The target is the nucleoid-associated protein BN3662_00519 from Eubacteriales.

Target sequence: MNIAQLMKQANQMQKKLNKVQNAFNEKVFDFVSDDGNIQGQMKGNMEIVKLAIDEALLTAENKTKLEDLLVETLNQKRGEIAKQKEEEIGSIAGNVSMPNLF

Starting antibody Fv, with heavy and light chains each numbered sequentially: VH: QVQLVESGGGLVKPGGSLRLSCAASGFTFSHTWMNWVRQAPGKGLEWVGRIKDKKNSYTTDHAAPVKGRFAISRDDSENTLYLQMNSLKTEDTAVYYCTTAKKNLFNDGIIWPGVWGQGTMVTVSS VL: DIQMTQSPSSLSASVGDRVTITCRAGQSIDINLNWYQQKPGKAPKLLIYAADRLKSGVPSRFSGSGSGTDFTLTISSLQREDFATYYCQQAYSLYSFGGGTKVEIK

Structure prediction before any mutation:
Amino acid sequence: MNIAQLMKQANQMQKKLNKVQNAFNEKVFDFVSDDGNIQGQMKGNMEIVKLAIDEALLTAENKTKLEDLLVETLNQKRGEIAKQKEEEIGSIAGNVSMPNLF
Amino acid sequence: QVQLVESGGGLVKPGGSLRLSCAASGFTFSHTWMNWVRQAPGKGLEWVGRIKDKKNSYTTDHAAPVKGRFAISRDDSENTLYLQMNSLKTEDTAVYYCTTAKKNLFNDGIIWPGVWGQGTMVTVSS
Amino acid sequence: DIQMTQSPSSLSASVGDRVTITCRAGQSIDINLNWYQQKPGKAPKLLIYAADRLKSGVPSRFSGSGSGTDFTLTISSLQREDFATYYCQQAYSLYSFGGGTKVEIK
Repeated sequence: MNIAQLMKQANQMQKKLNKVQNAFNEKVFDFVSDDGNIQGQMKGNMEIVKLAIDEALLTAENKTKLEDLLVETLNQKRGEIAKQKEEEIGSIAGNVSMPNLF
Repeated sequence: QVQLVESGGGLVKPGGSLRLSCAASGFTFSHTWMNWVRQAPGKGLEWVGRIKDKKNSYTTDHAAPVKGRFAISRDDSENTLYLQMNSLKTEDTAVYYCTTAKKNLFNDGIIWPGVWGQGTMVTVSS
Repeated sequence: DIQMTQSPSSLSASVGDRVTITCRAGQSIDINLNWYQQKPGKAPKLLIYAADRLKSGVPSRFSGSGSGTDFTLTISSLQREDFATYYCQQAYSLYSFGGGTKVEIK
């Protein structure tokens, strides 16, 4: 109703959004290549925290396959995390009502 | 583009035999454990058996209903998994799927297969 | 063989509903439980492995929980594409599947 009350609500909403964003950035997500030979963990902020490669890929013959699987697996997971972040955080921001000042 | 394609299904009389094949591509077949899973029409999924890789001496395990009648084998040079089915019964009527299995590289768990074939139908009737 | 008891065997739900499916193992399987979705005429699709870990590409409305003997699959807000049959499967000692839960449109 008044401007001071509206600004207080806006500040509280911004604090809630920051909390949700920070919590999401610390979430850990598993990734696995289609053949299971590349496995790892990526955080919501896109940091790769673990990576493992099956010995089956560690040959000269598999160099190109390994490189291709890494690019595909990492980029797919980055895209999925980015989409999930937008859905979870965007949903919260869209559900927060602001008093109509005008 | 990981792919599994089953073949060899068909109609067979009780007591008969049939050999199923599963052609694999797009992954390192020789380092992957393989499973057979079946589904009778209108029924649930039933595990049939597993074959391990060369590192694990190609050991096999079978579900009790098929033990002694079914044999699982593989040819790593042809990227092909096989299921030999003998002494077939009407209860063996099902769609048969092949699937992959892979170990979790960070712990002792197993990642159950994310890759399934489309299945091949086996009908056992007189 | 570890018996897997899944319930309910079927349920009817509307788009937007929260759906919960349970699975009980006849002995402790720790976290070695997977969840699959299957649509008619199609091969099963892995949703969740190790009880609560979402397979890459699976929507975040799917979640799993539990350890030991009691496990739950939850769909937080059912979508049209989620009408299917769901199976649990233990990977602790060989493999066995639950009986399935058919989720139908109301």

All structures and outcomes here come from computational prediction, not laboratory measurement.

The first mutant is heavy K102I, in CDR-H3. Lys102 packs against the target's Gly36, Asn37 and Asp54, hydrogen bonding to Asn37 and forming a salt bridge with Asp54. The predicted verdict is a much improved binder, and it becomes the current lead. Ile102 touches only Gly36, heavy Lys103 takes over the salt bridge, and light Ser56 loses its hydrogen bond to target Glu80. A compact hydrophobic side chain may suit the exposed backbone at Gly36 better than a flexible, charged one.

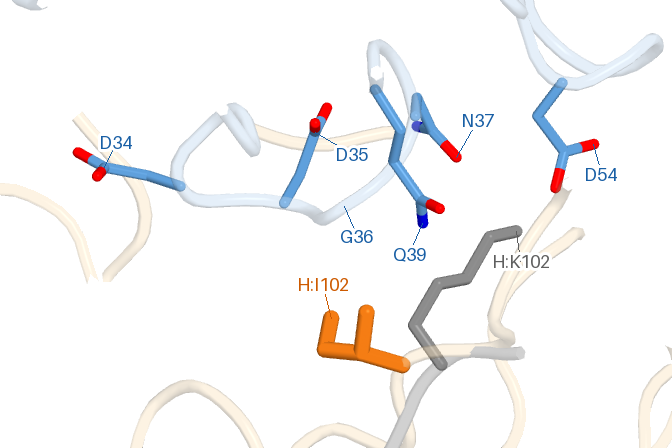
Heavy K102I near target Gly36, Asn37 and Asp54, with the old side chain gray, the new one orange and target residues blue. The close-ups each come from a single predicted structure, whose polar contacts are dashed; the text counts only contacts that most of the models share.

Heavy L105P changes a CDR-H3 leucine that packs on target Gln39, Ala52, Ile53 and Asp54 and hydrogen bonds to Gln39 through the backbone. The bottom line is far poorer predicted binding. The model cannot place this mutant reliably. Proline has less reach and no backbone NH, so both packing and hydrogen bonding could suffer.

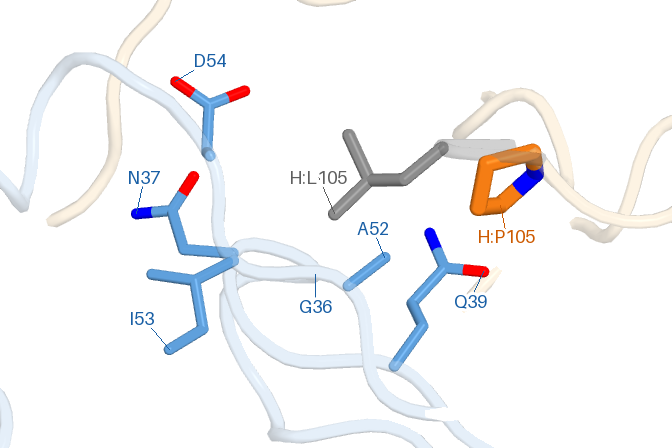
Heavy L105P beside target Gln39, Ala52, Ile53 and Asp54.

Heavy K103H replaces the lysine that now pairs with target Asp54 and makes a backbone hydrogen bond to Gln39. In prediction, this mutant underperforms the current lead. The backbone bond survives and heavy Phe27 gains contact with target Asp35, but the salt bridge goes. Histidine, shorter and mostly neutral, is probably a poorer partner for the aspartate.

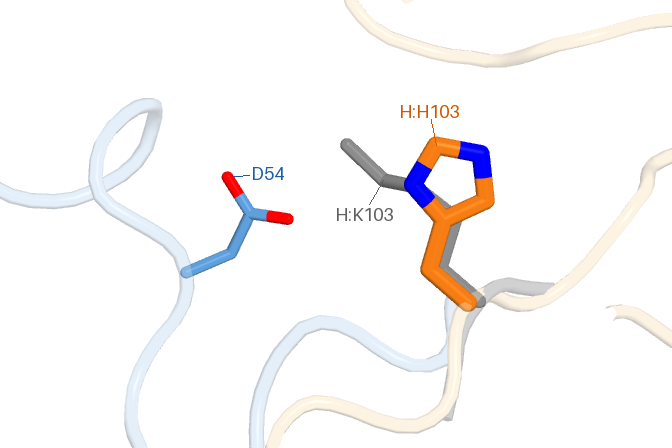
Heavy K103H beside target Asp54.

Heavy L105D puts an acid in place of the leucine lying across target Gln39 and Ala52 through Asp54. The computed verdict is a severely impaired binder. No dependable pose emerges, plausibly because a carboxylate gives up hydrophobic packing and repels Asp54.

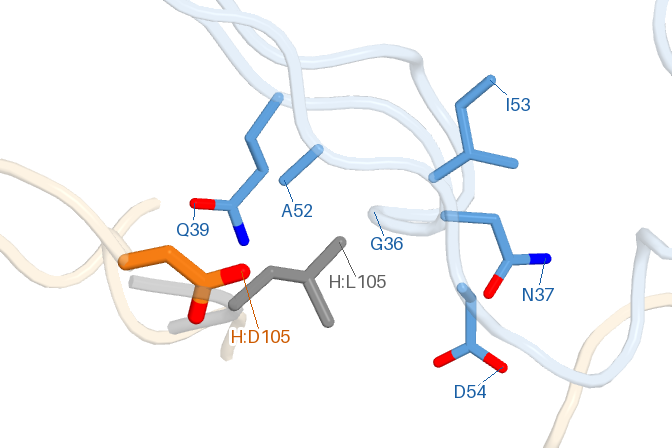
Heavy L105D with target Gln39, Ala52 and Asp54.

Heavy F106D removes the CDR-H3 ring that rests on the target's strands at Gln39, Gly40, Lys50, Leu51 and Ala52. Predicted binding is far poorer, and the pose is uncertain. Even with Lys50 nearby, a small charged group seems unable to replace a broad nonpolar face.

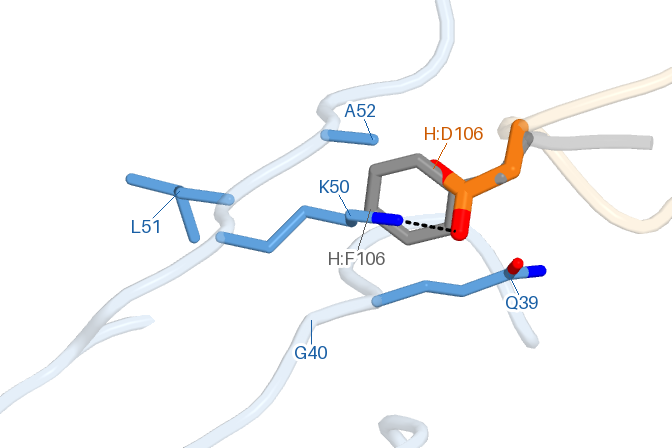
Heavy F106D among target Gln39, Gly40, Lys50, Leu51 and Ala52.

Heavy L105E tries a longer acid at the leucine covering target Ala52 and Ile53. Its modelled binding falls far short of the current lead, again without a trustworthy pose. The extra methylene apparently cannot offset placing negative charge on a nonpolar patch beside Asp54.

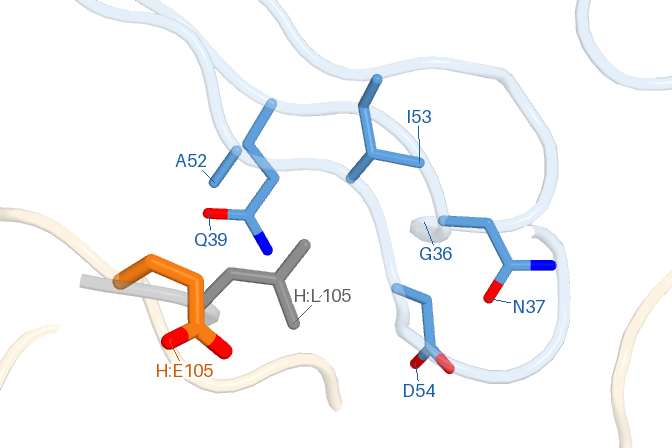
Heavy L105E near target Ala52, Ile53 and Asp54.

The next mutant combines heavy K54E with light R53K. Heavy Lys54, in CDR-H2, has no consistent target contact, while light Arg53, in CDR-L2, packs and forms a salt bridge with target Asp30. The predicted verdict is an equivalent binder, and neither mutation is kept. Heavy Glu54 likewise makes no lasting contact, and light Lys53 preserves both interactions, suggesting that either basic residue can serve Asp30.

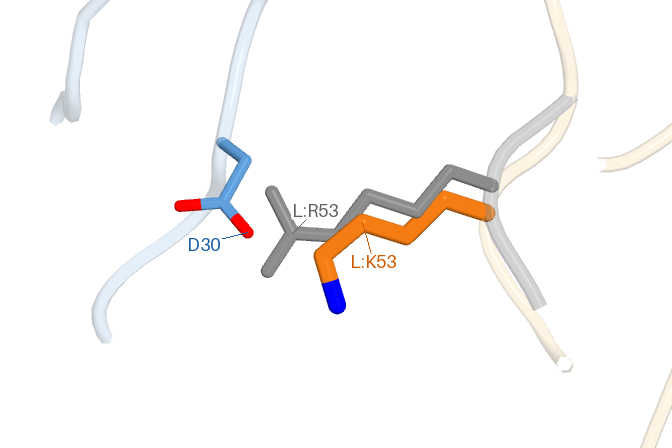
Light R53K beside target Asp30, with the old binder superimposed on the new pose.

Heavy F106W enlarges the ring lying over target Gly40 and Lys50 through Ala52. The bottom line is much poorer predicted binding. The mutant has no convincing placement, so aromatic character alone seems insufficient, and the indole may be too bulky for this site.

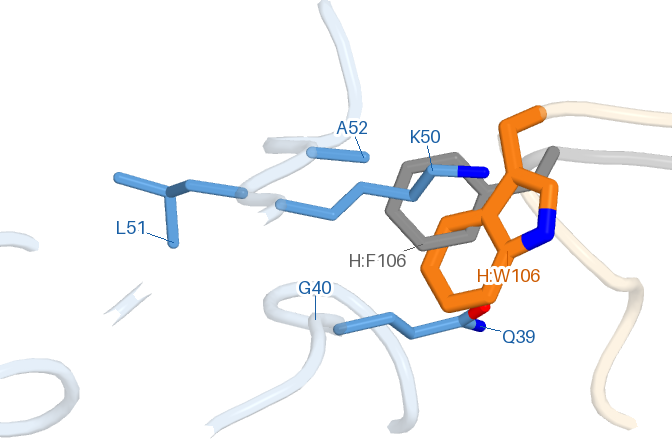
Heavy F106W with target Gly40, Lys50, Leu51 and Ala52.

Light S56L alters a CDR-L2 serine that only grazes target Val32, Gln76 and Glu80. Computed binding parallels the current lead, which stays in place. Leu56 packs against target Gln76, Lys77 and Glu80, but this polar surface probably offers little reward for a hydrophobic side chain.

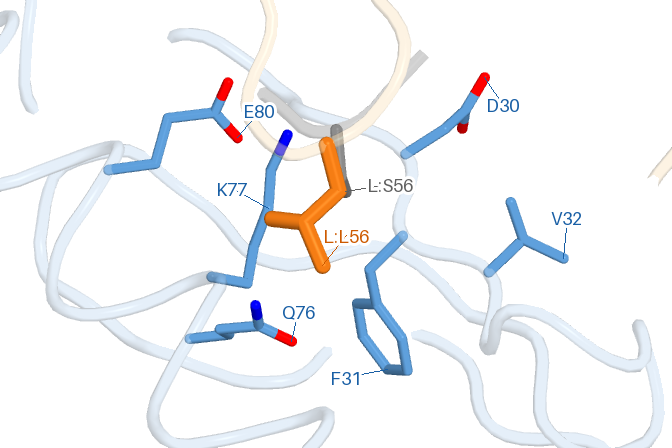
Light S56L near target Gln76, Lys77 and Glu80.

Light Y49T shortens a framework tyrosine that packs on target Val32. The predicted verdict is an impaired binder. Thr49 makes no sustained contact with the target, and although light Ser56 recovers its hydrogen bond to target Glu80, that apparently does not make up for the ring's reach.

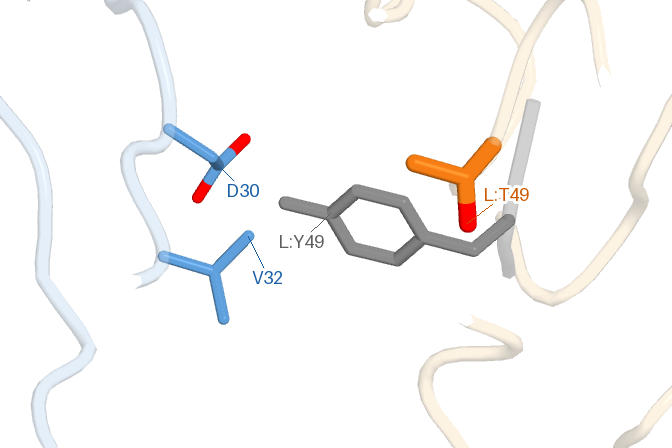
Light Y49T beside target Asp30 and Val32.

Heavy F106V substitutes a small branched side chain for the ring spanning target Gln39, Gly40 and Lys50 through Ala52. Binding is predicted to be far poorer. Val106 touches Gln39, Gly40 and Gln41 and makes a backbone hydrogen bond to Lys50, but no longer packs on Lys50, Leu51 or Ala52. Heavy Lys103 also loses its salt bridge with target Asp54. Valine seems too small to cover both strands.

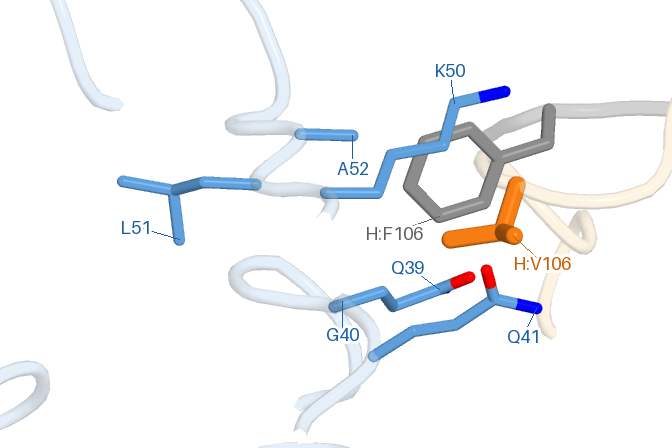
Heavy F106V among target Gln39, Gly40, Gln41 and Lys50.

Heavy F106Q offers a neutral amide where the phenyl ring meets target Gly40, Leu51 and their neighbours. In the model it greatly underperforms the current lead and finds no reliable pose. Together, the substitutions at heavy 106 suggest a need for both phenylalanine's shape and its nonpolar surface.

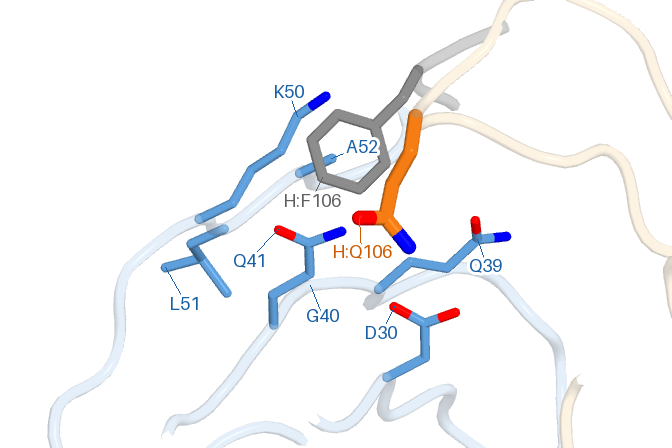
Heavy F106Q near target Gln39, Gly40, Leu51 and Ala52.

Heavy L105G and light Y49V arrive together, trimming the leucine on target Gln39 and Ala52 through Asp54 and the tyrosine on target Val32. The computed verdict is a severely impaired binder, with no credible pose. Lost packing at either site could contribute, since both positions have already proved sensitive.

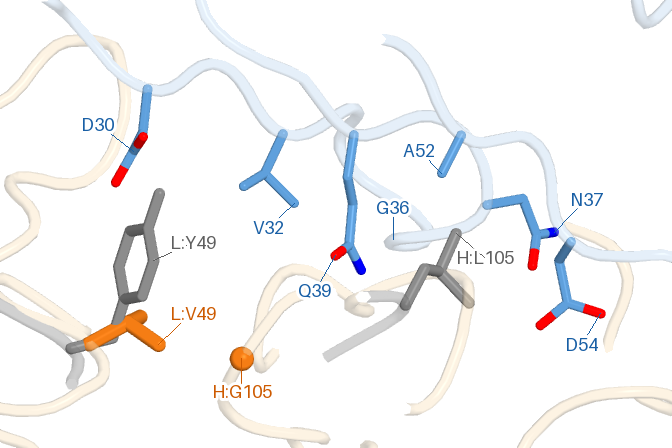
Heavy L105G and light Y49V near target Ala52 and Val32, with the mutant overlaid on the earlier design's pose.

Heavy T28I is paired with heavy D108G. Thr28, in CDR-H1, just brushes target Asn62, and Asp108, in CDR-H3, has no persistent target contact. The bottom line is improved predicted binding, and both mutations enter the current lead. Ile28 packs on target Ala56, Gly108 still has no steady contact, and the salt bridge from heavy Lys103 to target Asp54 disappears. New hydrophobic packing could help, as could a more flexible, less acidic loop, but the effects cannot be separated.

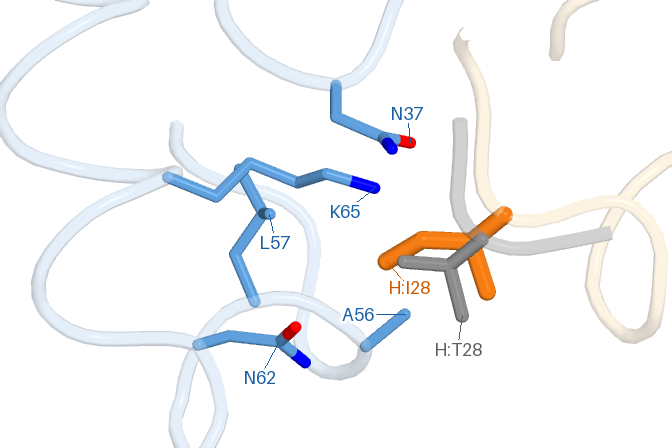
Heavy T28I near target Ala56, Leu57 and Asn62.

Heavy V115K adds a charge at a CDR-H3 valine in marginal contact with target Asp34. Predicted binding matches the current lead, so the mutation is not retained. Lys115 forms a salt bridge with Asp34, heavy Val2 gains a backbone hydrogen bond to the same residue, and heavy Lys103 pairs with target Asp54 again. The cost of stripping water from these groups may cancel their attraction.

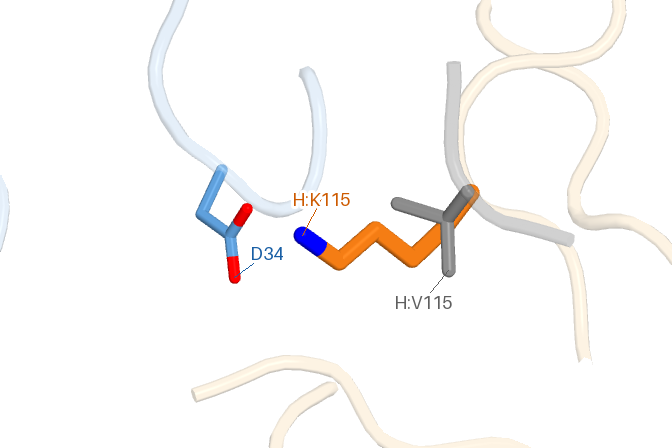
Heavy V115K beside target Asp34.

Heavy L105H comes with light R53F. The leucine now packs on target Asn37, Gln39 and Ala52 through Asp54, keeping its backbone bond to Gln39, while the arginine pairs with target Asp30. The predicted verdict is a greatly impaired binder whose pose is unresolved. A polar ring on the leucine's patch, the loss of the charge facing Asp30, or both could be responsible.

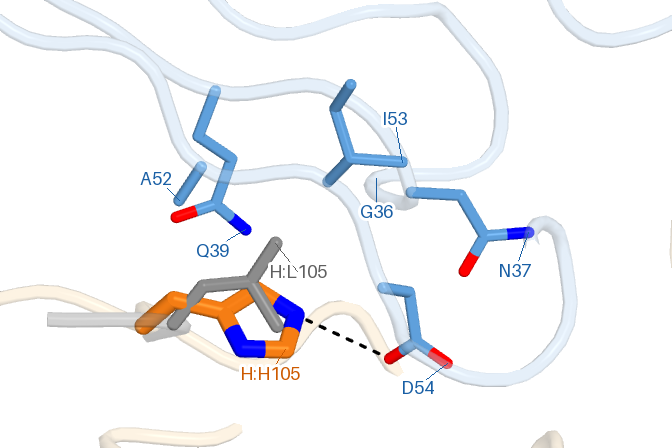
Heavy L105H beside target Asn37, Gln39, Ala52 and Asp54.

Heavy P113L replaces a CDR-H3 proline with no regular target contact. Predicted binding improves, and this mutant becomes the current lead. Leu113 has no regular contact either, but neighbouring heavy Trp112 now packs on target Val32, and heavy Gly26 makes a backbone hydrogen bond to target Lys65. The benefit looks indirect, perhaps because removing proline's constraint lets the loop settle differently.

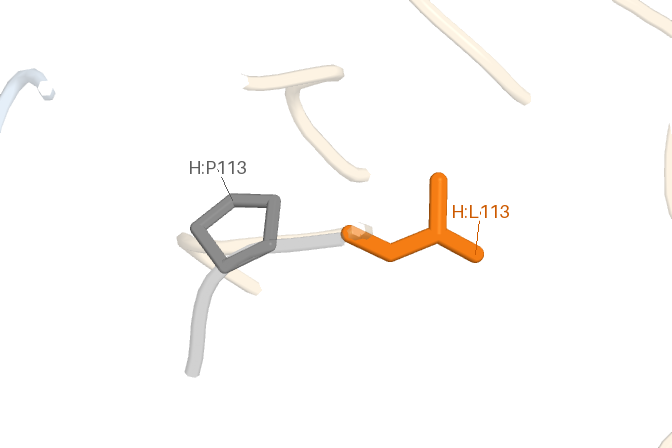
Heavy P113L, with no target residue close enough to be drawn.

Heavy I28T and heavy I102K restore the starting residues where Ile28 packs on target Ala56 and Leu57, and Ile102 on target Gly36. In prediction, this mutant falls far below the current lead. Thr28 touches Ala56 and hydrogen bonds to its backbone but leaves Leu57, while Lys102 keeps Gly36 and hydrogen bonds to target Asn37. Heavy Val2 loses target Asp34 and Asp35, and light Tyr49 trades a hydrogen bond to target Asp30 for packing on Val32. The drop fits the earlier gain from K102I, though the share due to position 28 is unknown.

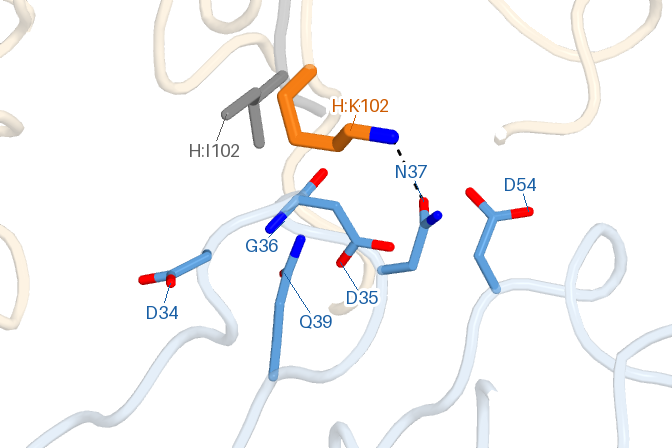
Heavy I102K near target Gly36, Asn37 and Asp54.

The best design overall carries heavy T28I, K102I, D108G and P113L. It is predicted to bind far better than the start, with moderate confidence in the modelled interface.

Final sequence: VH: QVQLVESGGGLVKPGGSLRLSCAASGFIFSHTWMNWVRQAPGKGLEWVGRIKDKKNSYTTDHAAPVKGRFAISRDDSENTLYLQMNSLKTEDTAVYYCTTAIKNLFNGGIIWLGVWGQGTMVTVSS VL: DIQMTQSPSSLSASVGDRVTITCRAGQSIDINLNWYQQKPGKAPKLLIYAADRLKSGVPSRFSGSGSGTDFTLTISSLQREDFATYYCQQAYSLYSFGGGTKVEIK

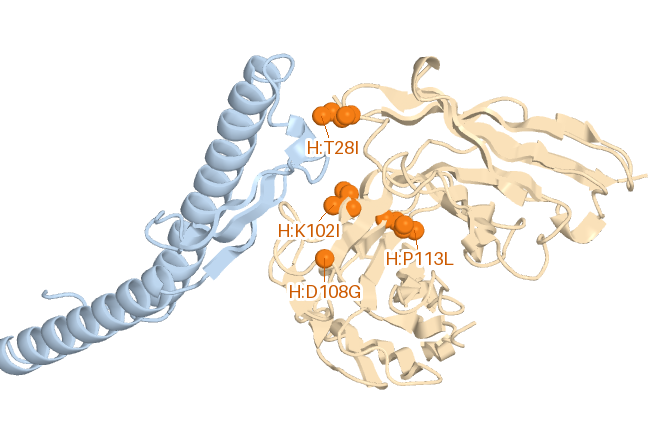
The final complex, with the target pale blue, the binder pale orange and side chains that differ from the start as orange spheres.

For this target, the predictions favor an interface built on heavy Leu105 and Phe106, covering the strands around target Gln39, Gly40 and Lys50 through Ile53, with backbone hydrogen bonds from heavy 103 and 105 to Gln39. Acids and proline are disfavored at 105, and the smaller, polar and larger replacements tried at 106 all fare poorly. Heavy 102 prefers isoleucine to lysine against target Gly36. Heavy 103 prefers lysine to histidine, although its salt bridge is absent from the final design.

Around that core, the predictions favor tyrosine at light 49 near target Asp30 and Val32, and are consistent with keeping a basic residue at light 53. They also favor leucine over proline at heavy 113, and heavy Ile28, on target Ala56 and Leu57, together with heavy Gly108. Extra contacts from light 56 or heavy 115 bring no clear predicted gain and are no reason to give up the close hydrophobic fit of CDR-H3.